# Side-chain substitutions in a minibinder against an Mrr domain protein

The binder covered a mixed surface on the target: an exposed strand edge, a neighboring helix rich in phenylalanine, leucine and methionine, and a rim of charged side chains. The target was a restriction endonuclease type IV Mrr domain-containing protein from Pseudomonadota, and the binder had 76 residues, with a short strand and three helices. All complexes were modeled, and the binding outcomes drawn from them were predictions rather than measurements.

Target sequence: MNNWKKLEKHVQEVYSFLLNMKDEGIVVGHDVQIIDKMGRSHQVDVFYQFEKAGVIHKVAIECKDHGRPIDNGLVAKFYGKLINAGDIRKVMISKYGYQKLAKEIAEDNDVLLLTIDELPKLNELIAGRIKSVALPDDTTIGEPFWTIMELRNGSVSGSYYGIDNVTNHKDFVLFYSRDHAQRFFREEELDSKNWCIRGMPQYVFRGFLLMLQFFESRGYGASIFFVSPEISERDRFYRMSMSSEVLGEQYYLGEMPVLKRD

Starting binder sequence: GGEVFVGKEFLEIGREFIEEIKRIKKDESLSEEEKEELIQNIKMKMAVLFYLMLIFLPPEEWEEYEKIKEAYREVT

The two are predicted to dock like this:
């Protein structure tokens, strides 16, 4: 009972959290009917999908509360019901683990097997999928902005470069063009092993606006840096301080992301 | 200039929200209806914060994320 309640609660919390990400291009459902190529309907306990770079990534999760380790028949039934439903990452979660042949069949058919004690791995899988949608890579085009982000092991960490502001904290840096970001990067003498320029399209910008709203109460801000073409004999950056409210009103095309409701 | 550690800031904000929920529950000057309204507002902010943590926390901080989630479950 305690293990079943713990598993149910954890899966419910993950599912509830994923539902709150619906507007980020992530589609999440519980008790979902997946239609295969033959038009047949198959139920899965949790399903989510998202699109990045023209590729749709799908994950199906099946929760089993068996009093014994899961046999190969149950694993085969799970992947088998989805065999004609396209490329779907398959995850099974069980209470007491899996028999040896079940593990072999799962490995042969790319089914990830987890026990209740391995639930942090599910969070890591979900977070990796969310990051691939929400964070820019080096091919992402900035509309409306470009920014500077930290690299760790060749990929963005989620942290940003900031420049000192009047409240003795940092402003996140924004640029209207890649060229302006490149000039700033050089003038700040940033190390390309640790920092990168990334485009900030609407889906990245939404996350940025939500982040900035949390950070504003702690003294952080944002600034747009640009170079005026009519400038004097020396080019220099102008800096325009921007609130999350103004940025959202002027540059975000959807409904303004907000932290609270009436 | 320098790095803004977005993940660490989110962890600290999460801890602050959890402590605020605890404070509200113990506040004898508030009616049960007032407590419920205040806690619900924090819960909505916390849901957004967990979403942002999944985006902005690097993998090495996910143990702290799990601790925040567990502490949140204990007070909600």
């Amino acid at each position: 009972m305690n293990n079943w309640k713990k598993l149910e609660k954890h899966v419910q919390e993950v599912y509830s959290f994923l539902l709150n990400m619906k507007d980020e291009g992530i589609v999440v459902g519980h008790d979902v009917q997946i239609i295969d190529k033959m038009g047949r309907s198959h139920q899965v306990d949790v399903f989510y999908q998202f699109e990045k770079a023209g590729v749709i990534h799908k994950v199906a999760i099946e929760c089993k509360d068996h009093g014994r380790p899961i046999d190969n028949g149950l694993v085969a039934k799970f992947y088998g019901k989805l065999i004609n439903a396209g490329d779907i990452r398959k995850v099974m979660i069980s209470k007491y683990g899996y028999q040896k042949l079940a593990k072999e069949i799962a490995e042969d058919n790319d089914v990830l097997l987890l026990t209740i004690d391995e639930l942090p791995k599910l969070n890591e899988l979900i977070a990796g999928r969310i990051k691939s949608v929400a964070l820019p890579d080096d091919t992402t085009i900035g509309e409306p902005f470009w920014t500077i982000m930290e690299l760790r092991n060749g990929s963005v960490s989620g942290s940003y470069y900031g420049i000192d502001n009047v409240t003795n904290h940092k402003d996140f840096v924004l640029f209207y063009s890649r060229d302006h970001a490149q000039r700033f990067f050089r003038e700040e003498e940033l190390d390309s092993k640790n920092w990168c320029i990334r485009g900030m399209p609407q889906y990245v910008f939404r996350g940025f606006l939500l982040m900035l709203q949390f950070f504003e109460s702690r003294g952080y801000g944002a600034s747009i840096f640009f170079v005026s073409p009519e400038i004097s004999e020396r080019d220099r950056f102008y800096r325009m301080s921007m609130s999350s409210e103004v940025l959202g009103e002027q540059y975000y095309l959807g409904e303004m992301p907000v932290l609270k409701r009436d | 200039g320098g790095e803004v550690f977005v993940g660490k800031e989110f962890l600290e904000i999460g801890r602050e929200f959890i402590e605020e929920i605890k404070r509200i529950k113990k506040d004898e000057s508030l009616s049960e209806e007032e407590k419920e309204e205040l806690i619900q507002n924090i819960k909505m902010k916390m849901a957004v914060l967990f979403y942002l943590m999944l985006i902005f926390l690097p993998p090495e901080e996910w143990e702290e994320y799990e601790k925040i989630k567990e502490a949140y479950r204990e007070v909600t």

## The second helix

The first candidate, Val48Leu/Phe56Thr, was predicted to bind far less tightly than the starting design. Binder Val48 had rested against target Leu210, Phe214 and Leu259, while binder Phe56 had sat among target Leu135, Gly158, Tyr160, Gly207 and Met211. The candidate could not be placed reliably, so there were no new contacts to read. Losing the aromatic ring or crowding position 48 could each have been responsible. The starting design was retained.

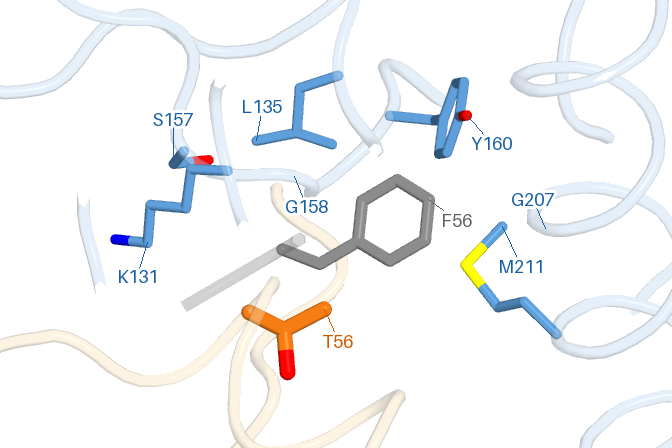
Phe56Thr, with the old side chain in gray, the new one in orange, and target residues including Leu135, Tyr160 and Met211 in blue. These views use one predicted model apiece and draw its polar contacts as dashes; the text counts only contacts that most of the models share.

Phe56Tyr appeared beneficial to predicted binding. The tyrosine kept the contacts with target Leu135, Gly158, Tyr160 and Met211, giving up only Gly207. The site seemed to suit an aromatic ring and to have room for a hydroxyl, although no new hydrogen bond appeared to explain the gain. This candidate became the best design so far.

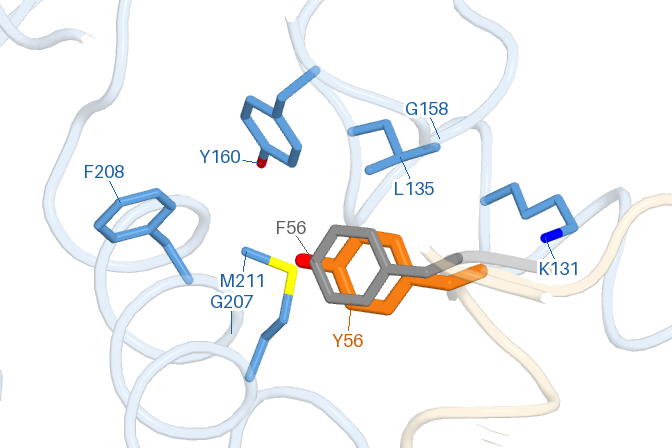
Phe56Tyr among target Leu135, Gly158, Tyr160, Phe208 and Met211.

## The N-terminus and paired strand

With Val4Ile swapped in, the design ended up a stronger binder in the model. Position 4 lay in the binder's strand, where both residues made backbone hydrogen bonds to target Ser159 and Tyr160. Isoleucine preserved the packing against target Lys170, Phe172, Phe215 and Tyr220 and also reached Gly162. Its extra carbon probably filled the site better while keeping the beta branching that strands favor. Ile4 was carried forward.

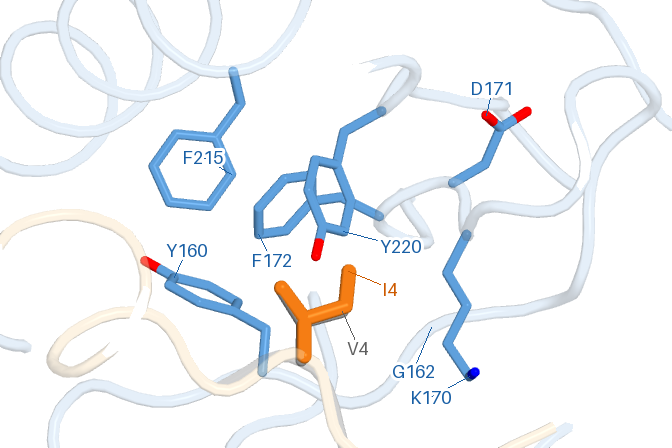
Val4Ile beside target Tyr160, Gly162, Lys170, Phe172 and Tyr220.

When Gly1Leu was introduced, the prediction was looser binding. The binder's terminal glycine had only grazed target Tyr161, Gly162, Ile163 and Lys170, and leucine found no lasting partner. Such faint contacts explained little, though a hydrophobic side chain left unburied would have had little to offer. Gly1 stayed.

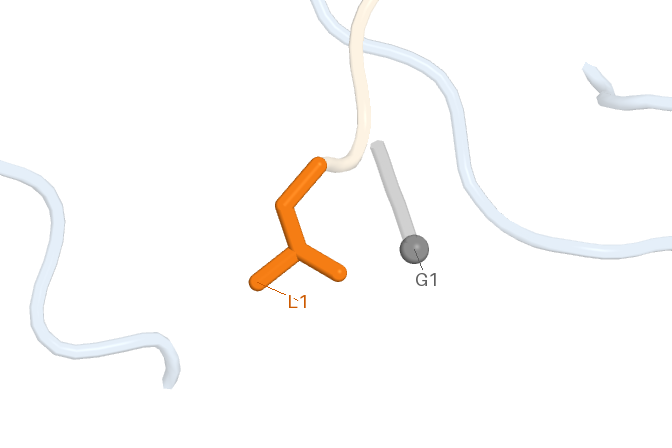
Gly1Leu, with the old binder overlaid on the new pose and no target residue near enough to draw.

## Against the target's hydrophobic helix

After Leu52Gln, the complex was expected to form less readily. Leu52, on the binder's second helix, had lain against target Leu210 and Phe214. Glutamine kept Leu210 and hydrogen-bonded to the backbone of target Gly207, but it lost Phe214, and binder Tyr56 lost its packing with target Tyr160. The polar bond apparently did not repay the lost hydrophobic contact, and Leu52 was kept.

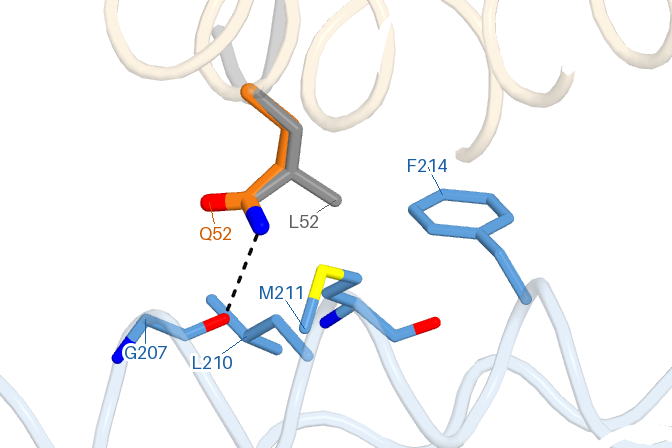
Leu52Gln facing target Gly207, Leu210, Met211 and Phe214.

Introduced into the binder's first helix, Glu9Ser was a setback for computed binding. Glutamate had formed a salt bridge with target Arg218 and a hydrogen bond with Tyr220, while lying along Phe215 and Tyr220. Serine retained only Phe215, a target residue with which binder Ile13 now lost contact. A short, neutral side chain presumably could not reach the polar partners. The substitution was dropped.

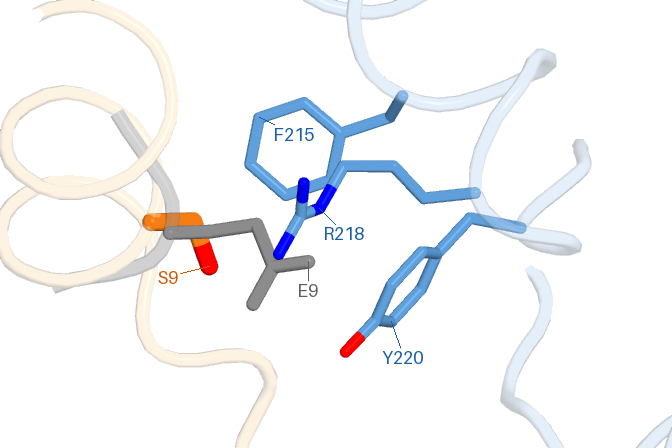
Glu9Ser near target Phe215, Arg218 and Tyr220.

## The strand and second helix together

The Ile4Tyr/Tyr51Ala candidate was predicted to bind far less tightly than the best design so far. The binder shifted, and its Tyr4 lost the strand pairing, merely brushing target Ser159 and Trp195. Binder Tyr51 had touched target Leu18 and Met21, whereas alanine reached only Leu18. Binder Glu3 lost its salt bridge to target Arg152, and the second helix picked up contacts with target His10, Asp117 and Leu119. Tyrosine may have been too bulky at position 4, but its effect could not be separated from the trimming of position 51. Neither substitution was kept.

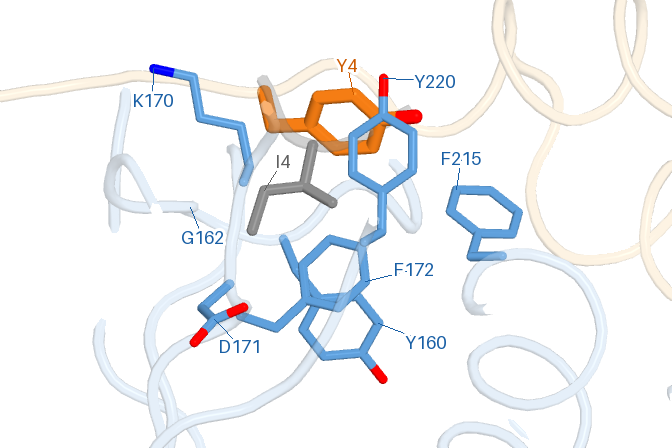
Ile4Tyr with target Tyr160, Gly162, Lys170, Phe172 and Tyr220.

## The helical packing face

Phe5Asn/Phe10Leu appeared favorable for binding in the model. Binder position 5, in a loop, only skimmed target Ser159 before and after. In the first helix, Phe10 had contacted target Met211, Phe214 and Phe215, while leucine touched only Phe215. Other binder residues gained, however: Val6 met target Tyr160, Leu52 met target Met211, and Tyr56 hydrogen-bonded to the backbone of target Phe208. The smaller leucine may have let its neighbors settle closer, though neither substitution was tested alone. Both were carried forward.

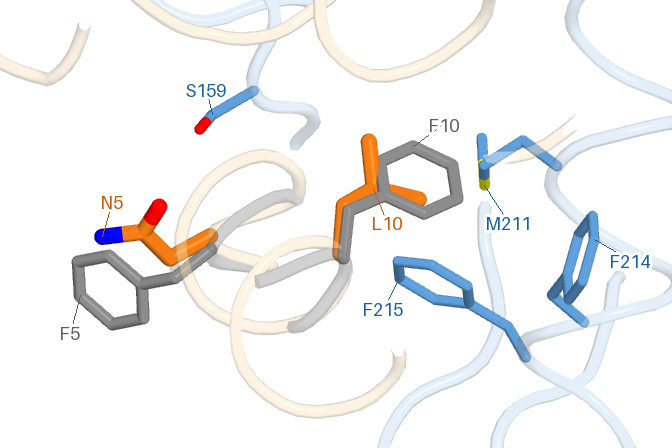
Phe5Asn/Phe10Leu with target Ser159, Met211, Phe214 and Phe215.

Swapping in Glu9Tyr/Ile13Trp left a far weaker predicted binder. Binder Tyr9 kept the contacts with target Phe215 and Tyr220, including the hydrogen bond, but could not form the salt bridge to Arg218. Binder Trp13 touched target Phe214, Phe215 and Arg218, as isoleucine had, while binder Leu10 lost its hold on Phe215. The missing charge echoed Glu9Ser, and two large rings a helical turn apart may have added crowding. The pair was discarded.

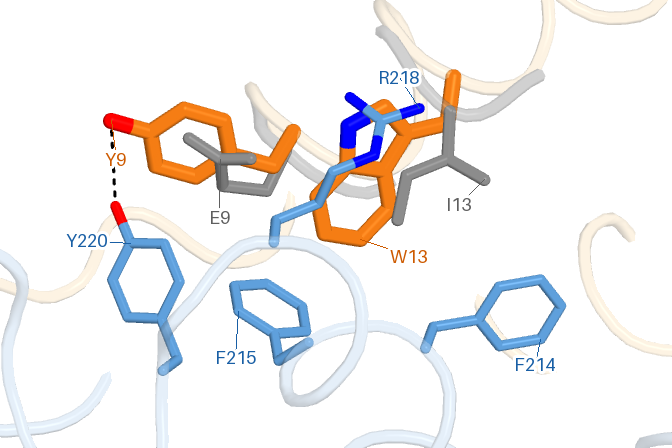
Glu9Tyr/Ile13Trp against target Phe214, Phe215, Arg218 and Tyr220.

On introducing Leu52Pro, we saw looser computed binding. Proline still touched target Met211 and Phe214 but no longer Leu210, and binder Lys45 came away from Phe214. New contacts from binder Tyr51 to target Phe17 and from binder Tyr56 to target Tyr160 evidently did not compensate. Like glutamine, proline covered less of the hydrophobic patch, and its lack of a backbone NH may also have strained the helix. Leu52 again stayed.

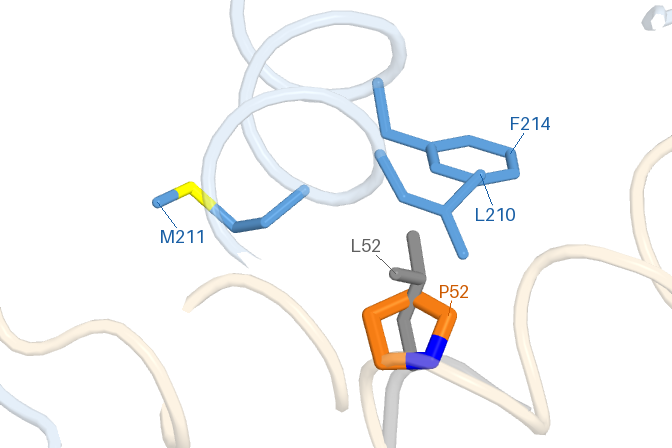
Leu52Pro by target Leu210, Met211 and Phe214, with the old binder overlaid on the new pose.

## The strand and its charged surroundings

Once the binder underwent Ile4Met, its complex was predicted to form less readily. Methionine kept isoleucine's backbone hydrogen bonds and packing partners and added target Tyr161 and Asp171, so the contacts did not explain the loss. A flexible, unbranched chain may have supported the strand less well. Ile4 was retained.

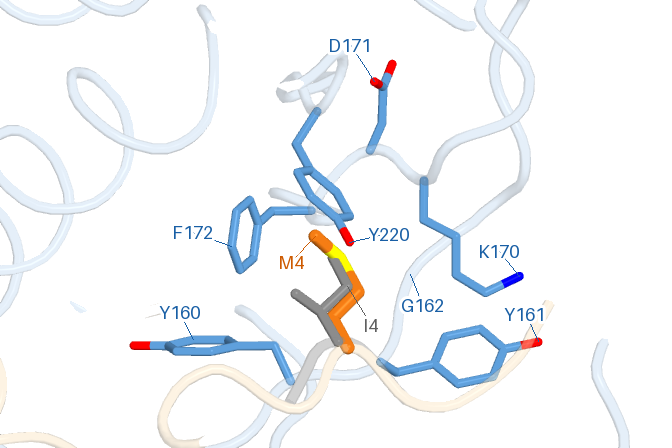
Ile4Met beside target Tyr161, Gly162, Lys170, Asp171 and Phe172.

Introduced together, Glu3Val/Glu16Asp were an improvement for modeled binding. Binder Glu3 had formed a salt bridge with target Arg152 but had also sat close to the like charge of target Glu150. Valine gave up both interactions and still leaned on target Trp195. In the binder's first helix, Asp16 preserved the salt bridge to target Arg218. Relief of repulsion and valine's preference for strands were plausible reasons, although the shorter acid might also have contributed. This became the best design so far.

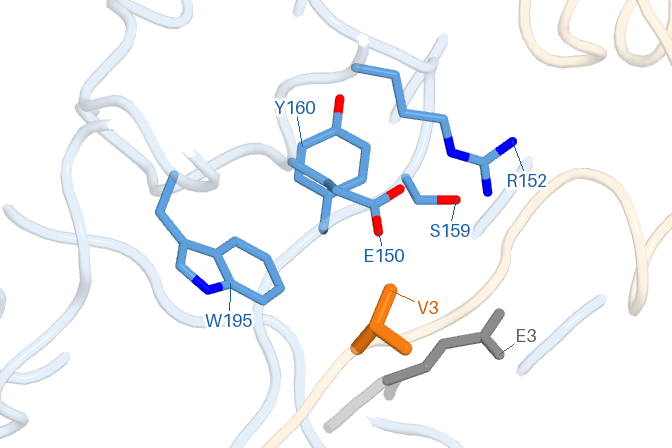
Glu3Val near target Glu150, Arg152 and Trp195.

## The junction of strand and first helix

The Gly2Ser/Val6Pro candidate was computed to bind less tightly than the best design so far. Binder Ser2 kept its backbone pairing with target Gly162 and added a hydrogen bond to Lys170. Binder Pro6, lacking an amide hydrogen, lost valine's backbone bond to target Ser159, along with the contact with Phe172. Despite some new contacts elsewhere, the hydrogen bonds from binder Ile4 to target Ser159 and from binder Tyr56 to target Phe208 also disappeared. Proline seemed the likelier cause, but it was not isolated. Neither substitution was kept.

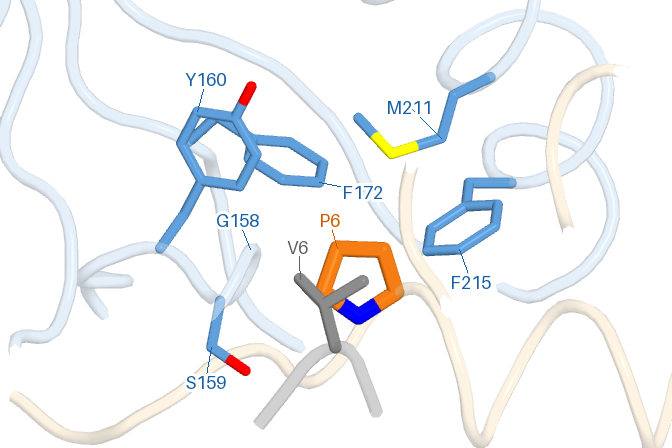
Val6Pro with target Ser159, Tyr160, Phe172, Met211 and Phe215.

Val6Ser/Ala47Thr appeared inconsequential for predicted binding. Binder Ser6 gave up valine's packing, including that with target Phe172, Met211 and Phe215, but kept the backbone bond to Ser159 and added a hydrogen bond to the Gly158 backbone. Binder Ile4 again lost its bond to target Ser159. Position 47, in the binder's second helix, had no persistent target contact either way. Polar bonding may have offset the lost packing, and the best design so far was unchanged.

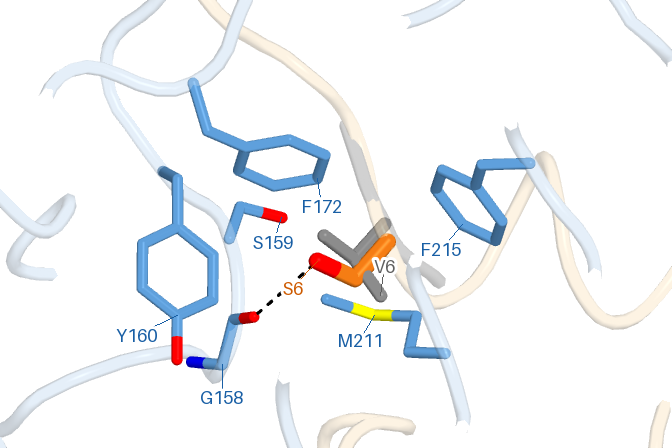
Val6Ser with target Gly158, Ser159, Phe172 and Met211.

## The third helix

With Glu66Lys swapped in, the candidate was expected to bind much like the best design so far. Neither side chain held a steady contact with the target, which probably explained why reversing the charge mattered so little. Glu66 was retained.

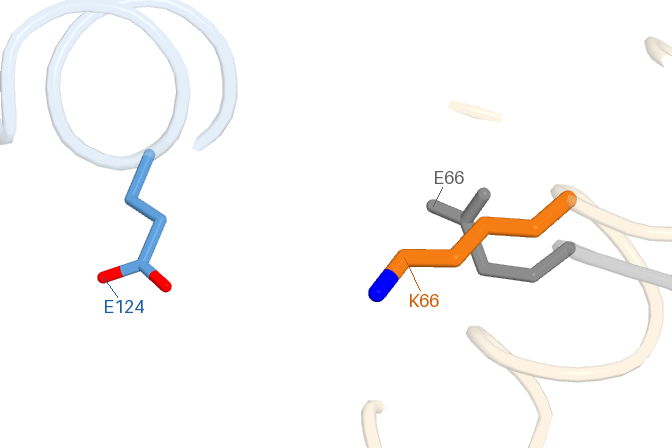
Glu66Lys with target Glu124.

## The whole interface

The best design overall was the Glu3Val/Glu16Asp candidate, which differed from the start by Glu3Val/Val4Ile/Phe5Asn/Phe10Leu/Glu16Asp/Phe56Tyr. It was predicted to bind far better than the starting design, and its interface was modeled with confidence.

Final binder sequence: GGVINVGKELLEIGRDFIEEIKRIKKDESLSEEEKEELIQNIKMKMAVLFYLMLIYLPPEEWEEYEKIKEAYREVT

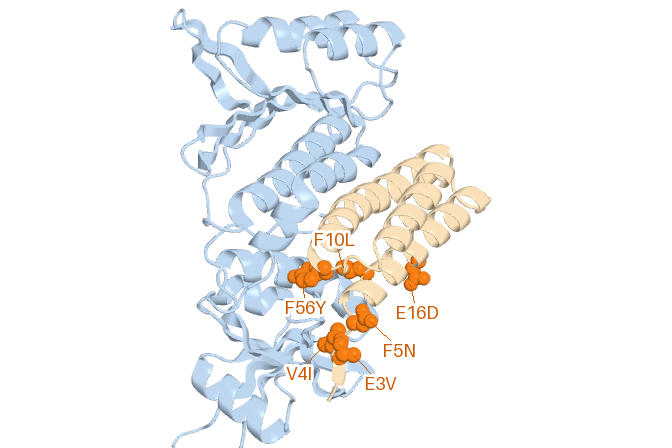
The final complex, with the target in pale blue, the binder in pale orange and the side chains that differ from the start as orange spheres.

Along the target's strand edge, the predictions favored backbone hydrogen bonds from binder positions 2, 4 and 6 to target Ser159, Tyr160 and Gly162. Isoleucine suited position 4 better than valine or methionine. In paired substitutions, valine was favored at position 3, near target Glu150, and serine was tolerated at position 6.

Over the target's hydrophobic helix, they favored leucine at binder position 52, tyrosine at 56, and leucine at 10 together with asparagine at 5. At the rim, they favored glutamate at binder position 9, which shared target Arg218 with an acid at 16.

The predictions argued against leucine at binder position 1, loss of the charge at 9, and glutamine or proline at 52. With less certainty, because these came in pairs, they also disfavored large aromatics at 4 or 13, proline at 6, and removal of the rings at 51 or 56.